Side-chain substitutions in a minibinder against a bacterial HEPN domain protein

The target is a bacterial HEPN domain-containing protein, and the sequence used here may represent a single domain of it. The site is a surface of helices and adjoining loops that mixes aromatic, polar and charged side chains. The binder is a minibinder of 94 residues.

Target sequence: MDREEYERWLAQAKHTLASAERDAEEGDYDWASFKAQQAGEYALKGLLRGLGQAAHGHSLKRLLSVLEGTGVAIPPELLESAQELDIHYVPARYPDAYPEGSPFEFYNAKRAREALEAARRILTWVEDAWRAL

Starting binder sequence: SRRIEVRLELSNGASMTLRIRDGRLVEAETANPTPRSQKMFDRLEEMFAYFLSDDDGDDDEDRFTPAQFRFMVAAMAHNSMPDVGYRVTVTESN

Computed backbone of the complex, before any changes:
């Protein structure tokens, strides 16, 4: 296991989450939501890299699928958190949706808080999973 | 040498061009910014740097299509400056 790689990625995840929380406090709800997704991604990549696995892309669901393939059990609530955060990364799989509006039109304090909570849940889970190895 | 150019034009006359070469952001150019548009342009540049920093070039789920670049920029413009009209143009060449 590569502890140094894990620690590097997890430190970035924590820094990004702190930055997202500050953006939400300032009312930058779309930006806070984007950074919440980034924090979750960095945490999951940290765990994968710590296990010596390849860790590519920005989708949390995909990263969890790779992690599940290594034998790690993925709780259902973690999948829900990943699905919620992937809204803020994955450009619409229907690229023509732009002329009629965007999911980003609904960014507000509630959506940012939900994204931050999902990111914190993922980060905590990653820390616990690493400690159990 | 794959080249992608993403151009955002605002109805107030401000514009930004993001140039991507072989999956990397190589240039971000702005014209006639206001304080509000400059903040948005800075965030767009940061967002593209993030999304393109982990592109290995071989994973289709992680590659951005011209439509996805357009969506990303349009979403930011719509949410950051809802009172200003905008147009996004994406050009790809090899």
């Amino acid at each position: 296991m590569d502890r140094e790689e894990y620690e590097r990625w997890l430190a970035q995840a924590k820094h990004t989450l702190a930055s997202a929380e500050r953006d939400a406090e300032e009312g930058d709800y779309d930006w806070a939501s984007f950074k919440a997704q980034q924090a979750g991604e960095y945490a999951l990549k940290g765990l994968l890299r710590g296990l010596g696995q390849a860790a590519h892309g920005h989708s949390l669901k995909r990263l969890l699928s790779v992690l599940e393939g290594t034998g790690v059990a993925i709780p259902p609530e973690l999948l829900e958190s990943a699905q919620e955060l992937d809204i803020h990364y994955v450009p619409a799989r229907y690229p023509d949706a732009y002329p009629e509006g965007s999911p980003f039109e609904f960014y507000n304090a509630k959506r940012a808080r939900e994204a931050l909570e999902a990111a914190r849940r993922i980060l905590t889970w990653v820390e616990d999973a690493w400690r159990a190895l | 040498s794959r080249r992608i150019e993403v151009r955002l034009e605002l109805s107030n006359g401000a514009s930004m061009t993001l140039r991507i070469r072989d999956g990397r952001l190589v240039e971000a150019e702005t014209a006639n910014p206001t304080p509000r548009s400059q903040k948005m342009f800075d965030r767009l540049e940061e967002m593209f740097a993030y999304f393109l920093s982990d592109d290995d070039g071989d994973d289709d789920e992680d590659r951005f299509t011209p439509a996805q670049f357009r969506f990303m920029v349009a979403a930011m413009a719509h949410n950051s400056m809802p009172d200003v009209g905008y147009r996004v143009t994406v050009t790809e060449s090899n």

The helical part of the target site includes D30, W31, F34, E41, Y89, P91 and R93, while loops supply G27, H58, P103 and Y107, among others. Every structure and effect described here is computed from a model of the complex, and none is measured. Each variant is made from the running best and compared with it. At first this is the starting design, which has no reliably predicted placement on the target.

The first variant carries K39→H, in the binder's first helix, and is predicted to bind less strongly than the running best. A long, positively charged side chain gives way to a shorter, mostly neutral ring. Neither design settles into a dependable pose, so no particular contact can explain the decline. K39 is retained.

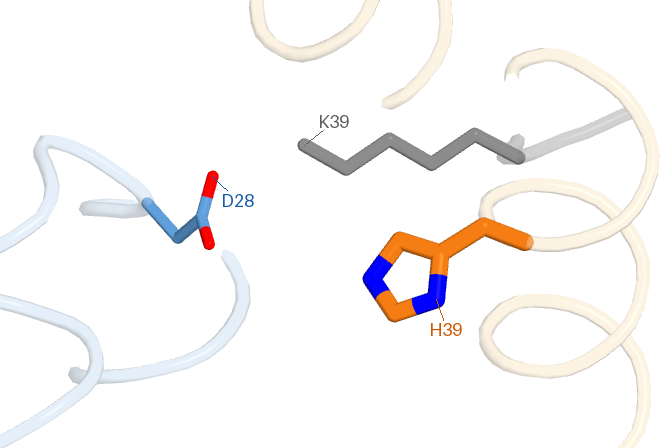
Binder substitution K39→H near target D28, with the old side chain in gray, the new one in orange and the target's residues in blue. Only one of the repeated predictions is pictured each time, with dashes for its possible hydrogen bonds; the text counts only contacts that most of the models share.

Applied to the running best, A74→E in the binder's second helix disfavors binding in the model. Glutamate needs more room than alanine and carries a charge that is costly to bury. Whether either matters here is unknown, because the binder's placement remains uncertain. A74 stays.

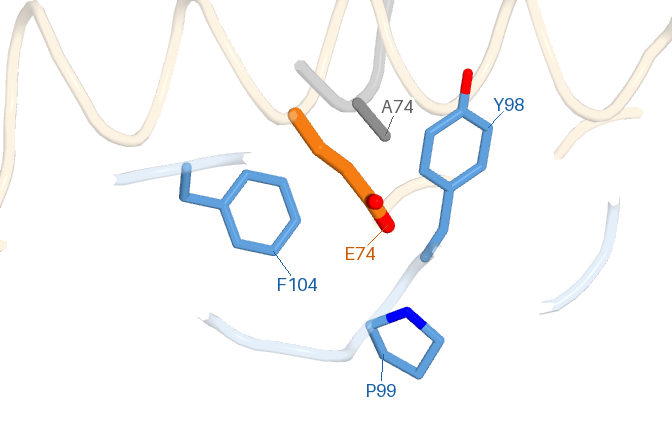
Binder substitution A74→E, shown with target Y98, P99 and F104.

When Y50→T is applied in the binder's first helix, association with the target is expected to weaken. Threonine keeps a hydroxyl group but lacks the reach and aromatic surface of tyrosine, and its branched side chain is less suited to a helix. Without a trustworthy pose before or after, these are only possible causes. The binder keeps Y50.

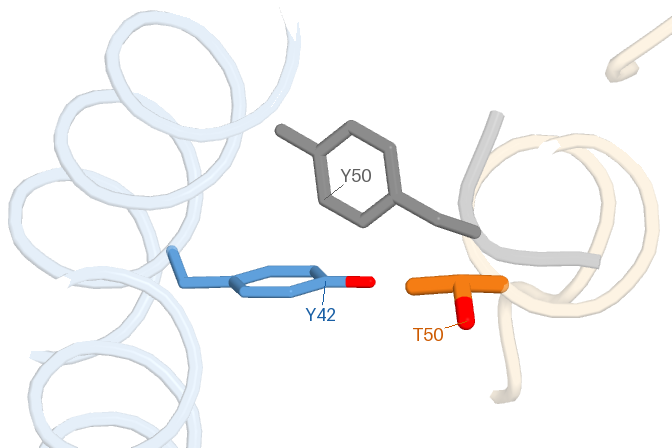
Binder substitution Y50→T near target Y42, with the old binder laid onto the new pose.

With E61→D introduced in a binder loop and A75→M in the second helix, predicted affinity holds about steady. Contacts can be assigned in this variant: binder M75 rests against target P91, and binder D61 just grazes target R93. Methionine against a proline ring is a reasonable nonpolar match, but the pair of substitutions brings no clear advantage, and neither is carried forward.

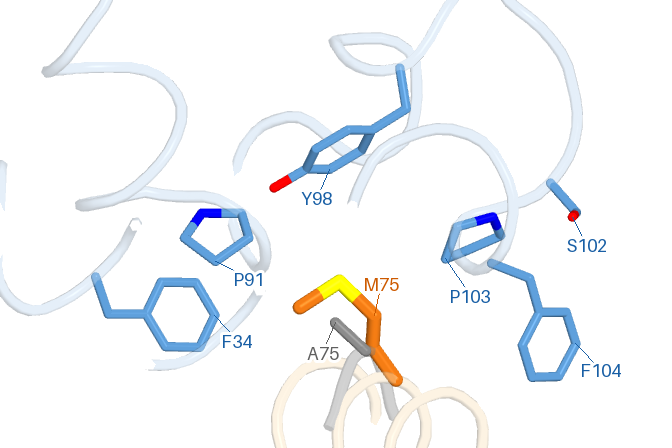
Binder substitution A75→M among target F34, P91, Y98, S102, P103 and F104.

Once F51→W is made in its first helix, the binder is predicted to hold the target more tightly. The phenylalanine design has no well-defined position, whereas binder W51 lies against target F34 and Y89 and forms a hydrogen bond to the backbone of Y89. Tryptophan offers a broader aromatic face than phenylalanine, along with a ring NH that can donate a hydrogen bond. That combination plausibly helps fix the helix on this aromatic patch. The variant becomes the running best.

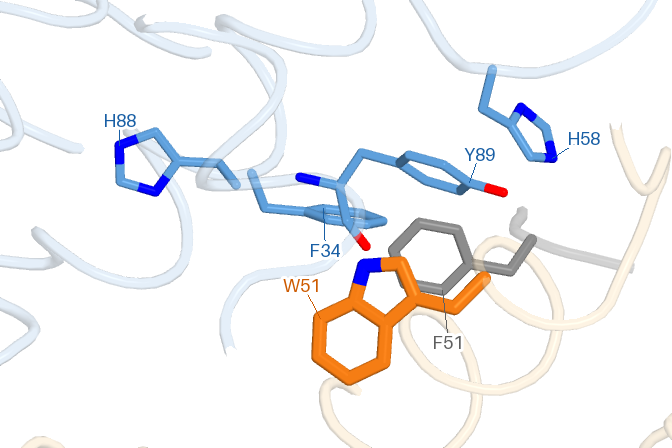
Binder substitution F51→W, shown with target F34, H58, H88 and Y89.

The M47→W variant, altered one turn earlier in the same helix, is computed to bind about as strongly as the running best. Binder M47 sits against target W31 and F34, and tryptophan keeps those partners. Elsewhere, binder R43 gains a salt bridge to target D23, and binder F71 and M76 meet target A92 and W31, respectively. In exchange, binder E46, Y50 and A75 lose their packing against target W31, F34 and Y107. The larger ring seems to rearrange the interface without improving it, and M47 is kept.

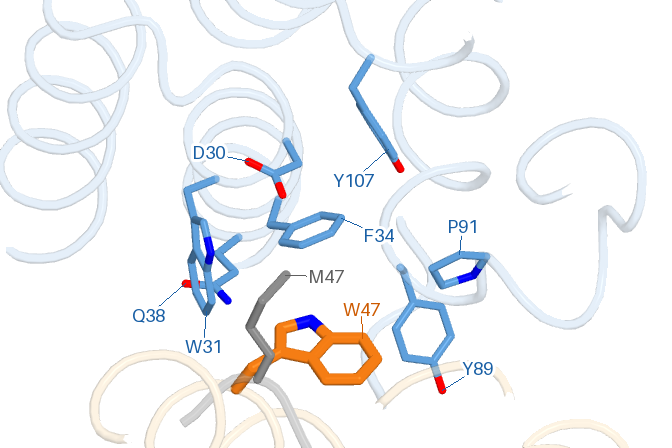
Binder substitution M47→W, with target W31, F34 and their neighbors.

Applied together in the binder's first helix, R43→K and E46→F strongly favor predicted binding. Binder R43 forms a salt bridge with target D28; lysine pairs with target D30 instead, while still lying against target W31. Binder E46 touches only target W31, but phenylalanine reaches F34 as well. Binder N79 also gains a hydrogen bond to the backbone of target G27, although binder Y50 gives up some contacts and binder R63 comes near the like charge of target R93.

An aromatic ring probably suits the target's W31 and F34 better than a carboxylate does, and the relocated salt bridge may help too. Because the substitutions arrive together, the gain cannot be assigned to either. Both enter the running best.

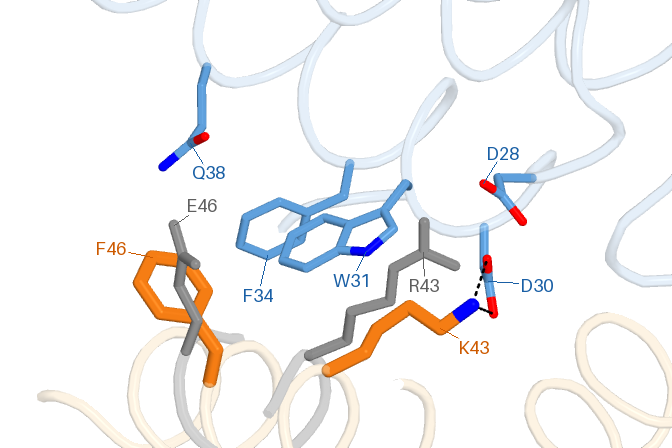
Binder substitutions R43→K and E46→F, shown with target D28, D30, W31, F34 and Q38.

When D60→E is applied in the binder loop, modelled binding persists almost unchanged. Aspartate has no lasting contact with the target, while the longer glutamate forms a salt bridge with target R93. An ion pair made from a loop may earn little once the costs of shedding water and restricting motion are paid. D60 remains.

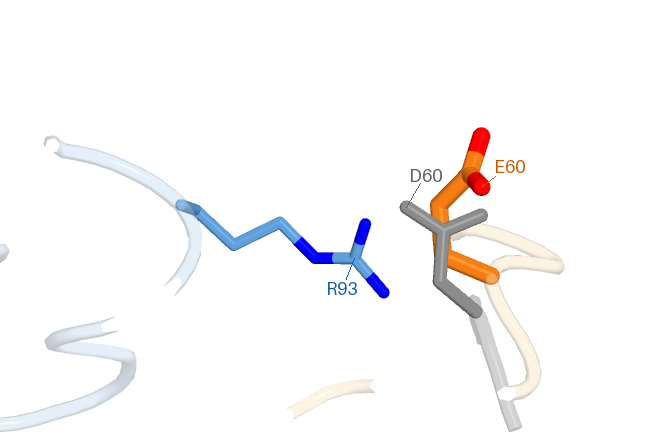
Binder substitution D60→E near target R93.

With K43→T introduced in the first helix, the binder's computed affinity falls. Threonine still touches target W31 and even forms a hydrogen bond to it, but the packing and salt bridge with target D30 disappear. Binder W51 also loses contact with target F34, and binder N79 trades a hydrogen bond to the target G27 backbone for one to D30. The likely lesson is that a short, neutral side chain cannot replace one that both runs alongside the target's tryptophan and delivers a positive charge to an aspartate. K43 is retained.

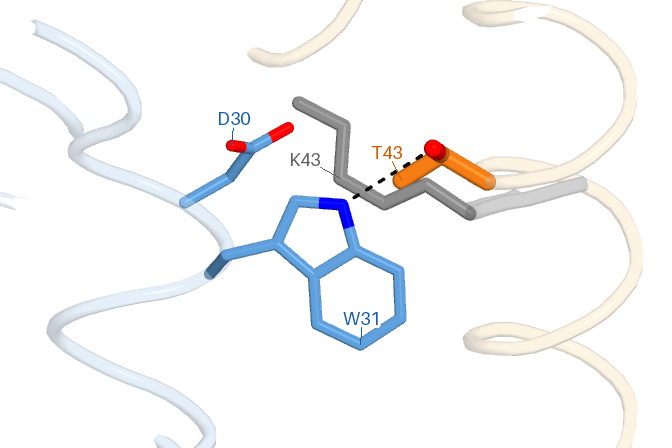
Binder substitution K43→T beside target D30 and W31.

Once W51→Y is made in the first helix, the binder is predicted to hold the target far more loosely. In the running best, binder W51 lies against target F34, Y89 and P91 and hydrogen-bonds to the backbone of H88 and Y89. Tyrosine keeps part of this arrangement, adding contact with target H58 and a hydrogen bond to target Q37, but it loses P91 and the bond to the Y89 backbone. The contacts of neighboring binder Y50 shift as well. Since phenylalanine and tyrosine both fare worse here, the size and shape of the indole ring appear to matter more than aromatic character alone. W51 stays.

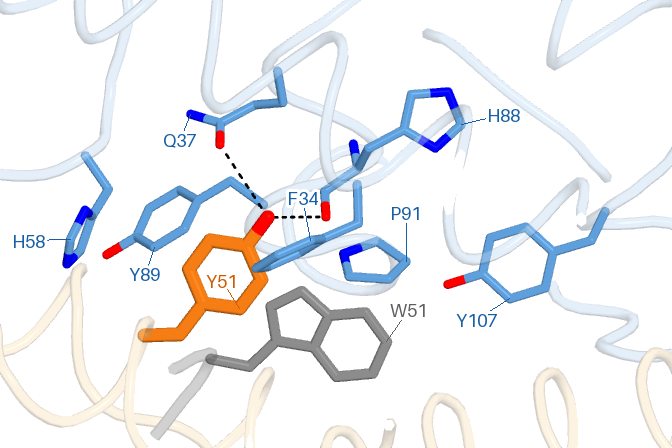
Binder substitution W51→Y among target F34, Q37, H58, H88, Y89 and P91.

The variant combining M47→F and Y50→F in the binder's first helix is predicted to bind far less strongly than the running best. Beforehand, binder M47 touches target D30, W31 and F34, while binder Y50 packs against target F34, H58 and Y89 and hydrogen-bonds to E41 and H58. Afterward, the binder can no longer be placed reliably. A rigid ring may fit poorly where flexible methionine sits, the tyrosine hydroxyl may be needed, or both; this variant cannot separate the possibilities. Neither substitution is kept.

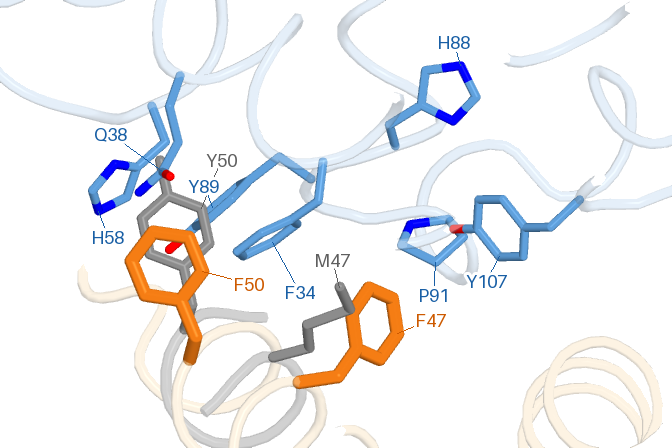
Binder substitutions M47→F and Y50→F, shown with target F34, Q38, H58, Y89 and nearby residues.

Applied to the running best, N79→Y in the binder's second helix favors binding in the model. Asparagine hydrogen-bonds to the backbone of target G27, Y29 and D30 and touches D30 and Y107. Tyrosine preserves the bonds to G27 and Y29 and extends the packing to target Y29. Further away, the backbones of binder Y50 and S53 gain hydrogen bonds to target H58, while some packing around target Y89, P91 and A92 is lost. Tyrosine probably helps by covering more surface while still satisfying the target's backbone. This variant is the new running best.

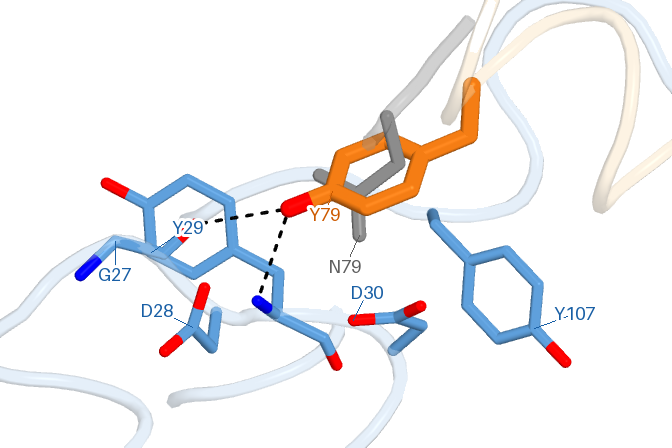
Binder substitution N79→Y, shown with target G27, D28, Y29, D30 and Y107.

When D54→F and F64→Y are applied in the binder loop, association with the target is expected to weaken sharply. Binder D54 only brushes target H56 and G57, and binder F64 rests on target V90; with both replaced, the complex has no dependable pose. One substitution exchanges a small charged group for a bulky nonpolar one, and the other adds a hydroxyl near a nonpolar contact. Either could be disruptive, and the contacts do not say which. Both are dropped.

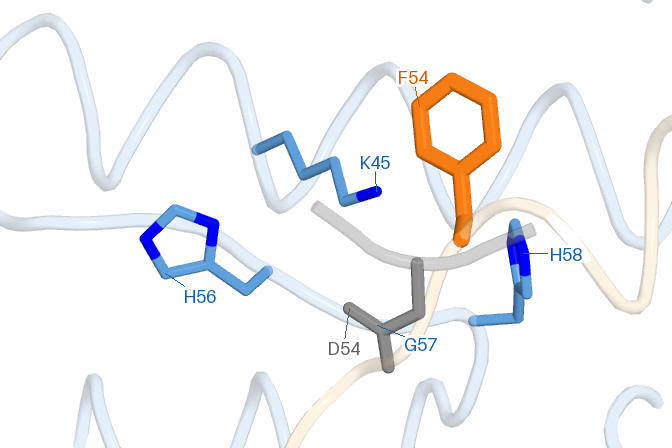
Binder substitution D54→F near target K45, H56, G57 and H58, with the variant laid onto the earlier design's pose.

With D56→Y and R63→F introduced in the same loop, predicted affinity stays about level. Binder D56 touches target H56, whereas tyrosine lies against target R62 and hydrogen-bonds to it. Binder R63 hydrogen-bonds to target Y89, whereas phenylalanine finds no regular partner. The gain and the loss may cancel, or both may be minor. The running best is unchanged.

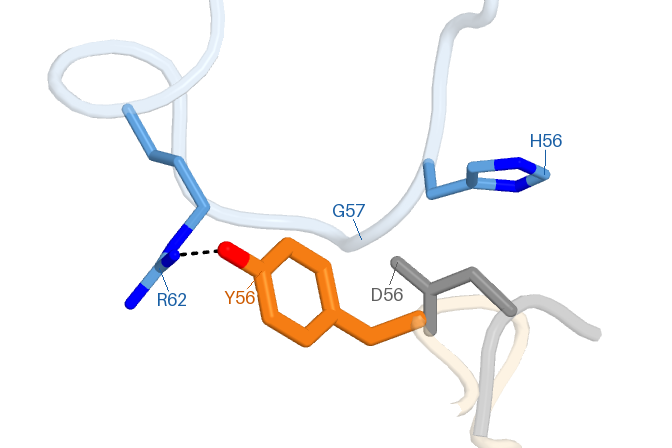
Binder substitution D56→Y near target H56, G57 and R62.

Once Y79→R is made in the second helix, the modelled binder holds the target much more loosely. Arginine touches the same target residues, Y29, D30 and Y107, but lacks the hydrogen bonds to the backbone of G27 and Y29. Binder F71 and M76 also lose packing against target P91 and D30, respectively, although binder S80 gains a hydrogen bond to D30. Asparagine and tyrosine both engage the target backbone from this position, which suggests that filling the space is insufficient without those bonds. Y79 is retained.

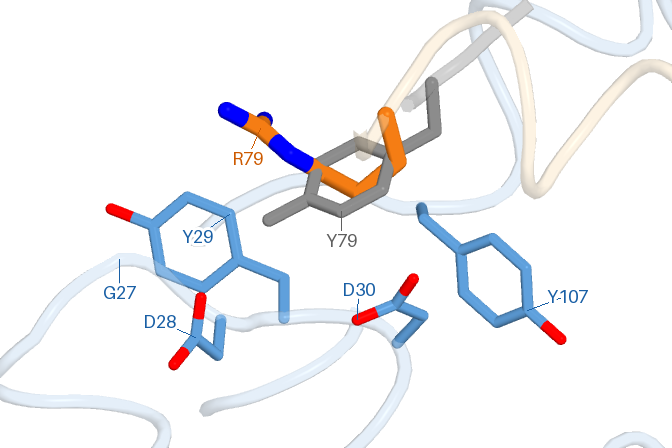
Binder substitution Y79→R, shown with target G27, D28, Y29, D30 and Y107.

The variant with Y50→F alone, in the binder's first helix, is computed to bind far less strongly than the running best. Phenylalanine keeps the packing against target F34, Q38 and H58, and its backbone still bonds to H58. What disappears is the side-chain hydrogen bonding to target E41 and H58. This unusually clean comparison points to the hydroxyl, whose removal probably leaves polar target groups without a partner beside a nonpolar ring. The same loss may have contributed to the earlier result with M47→F, whose own effect remains unknown. Y50 stays.

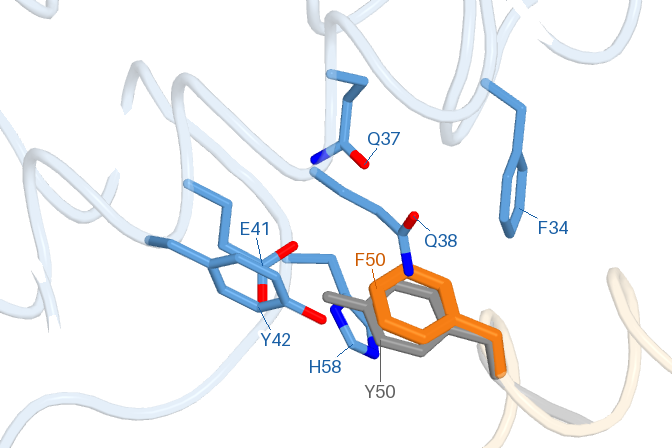
Binder substitution Y50→F among target F34, Q37, Q38, E41, Y42 and H58.

Applied to the running best, M72→F in the binder's second helix strongly disfavors predicted binding. Methionine touches target P91; phenylalanine keeps that contact and adds target F106 and Y107, while the backbone of binder E61 gains a hydrogen bond to target R93. These contacts do not explain the decline, though a rigid ring might strain a fit that methionine accommodates. M72 is kept.

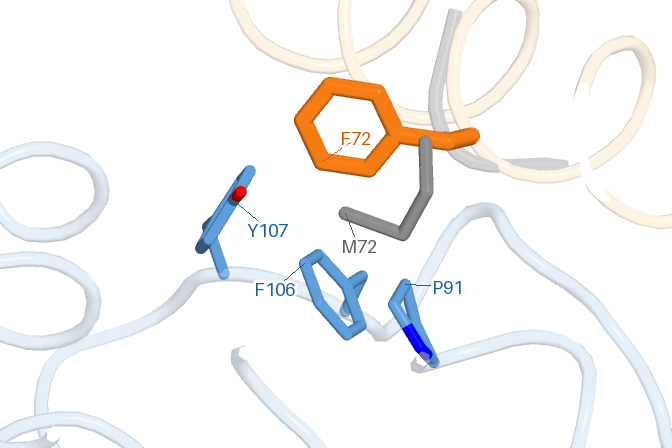
Binder substitution M72→F beside target P91, F106 and Y107.

The best design overall carries R43→K, E46→F, F51→W and N79→Y. It is predicted to bind far better than the starting design, and its interface is modelled with confidence.

Final binder sequence: SRRIEVRLELSNGASMTLRIRDGRLVEAETANPTPRSQKMFDKLEFMFAYWLSDDDGDDDEDRFTPAQFRFMVAAMAHYSMPDVGYRVTVTESN

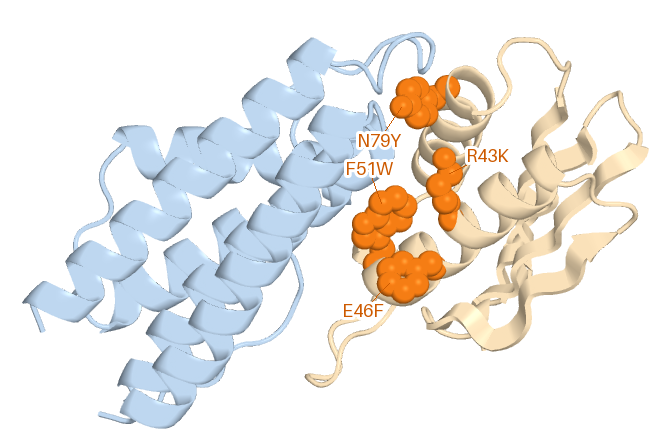
The whole final complex, with the target in pale blue, the binder in pale orange and the side chains that differ from the start as orange spheres.

The predictions favor a binder whose first helix covers the target's W31, F34 and Y89 while meeting the polar groups around them. Binder position 43 suits a long, positive side chain that pairs with target D30. Phenylalanine at 46, introduced only together with that lysine, and methionine at 47 supply nonpolar packing. Position 50 calls for tyrosine, with its hydroxyl directed to target E41 and H58, and position 51 prefers tryptophan to the smaller rings tried.

The favored second helix lays binder F71, M72, A74, A75, M76 and H78 across the target surface around P91, P103, F106 and Y107, although F71, M76 and H78 are never varied. At binder position 79, the predictions prefer tyrosine, which combines packing with hydrogen bonds to the target backbone. They disfavor threonine at binder position 43, loss of the hydroxyl at 50, a smaller ring at 51, phenylalanine at 72, arginine at 79, and the loop pair D54→F and F64→Y. New polar contacts from the binder loop to target R62 or R93 bring no clear predicted gain in the variants tried. What the predictions reward on this target is aromatic packing that fits closely and preserves the neighboring hydrogen bonds.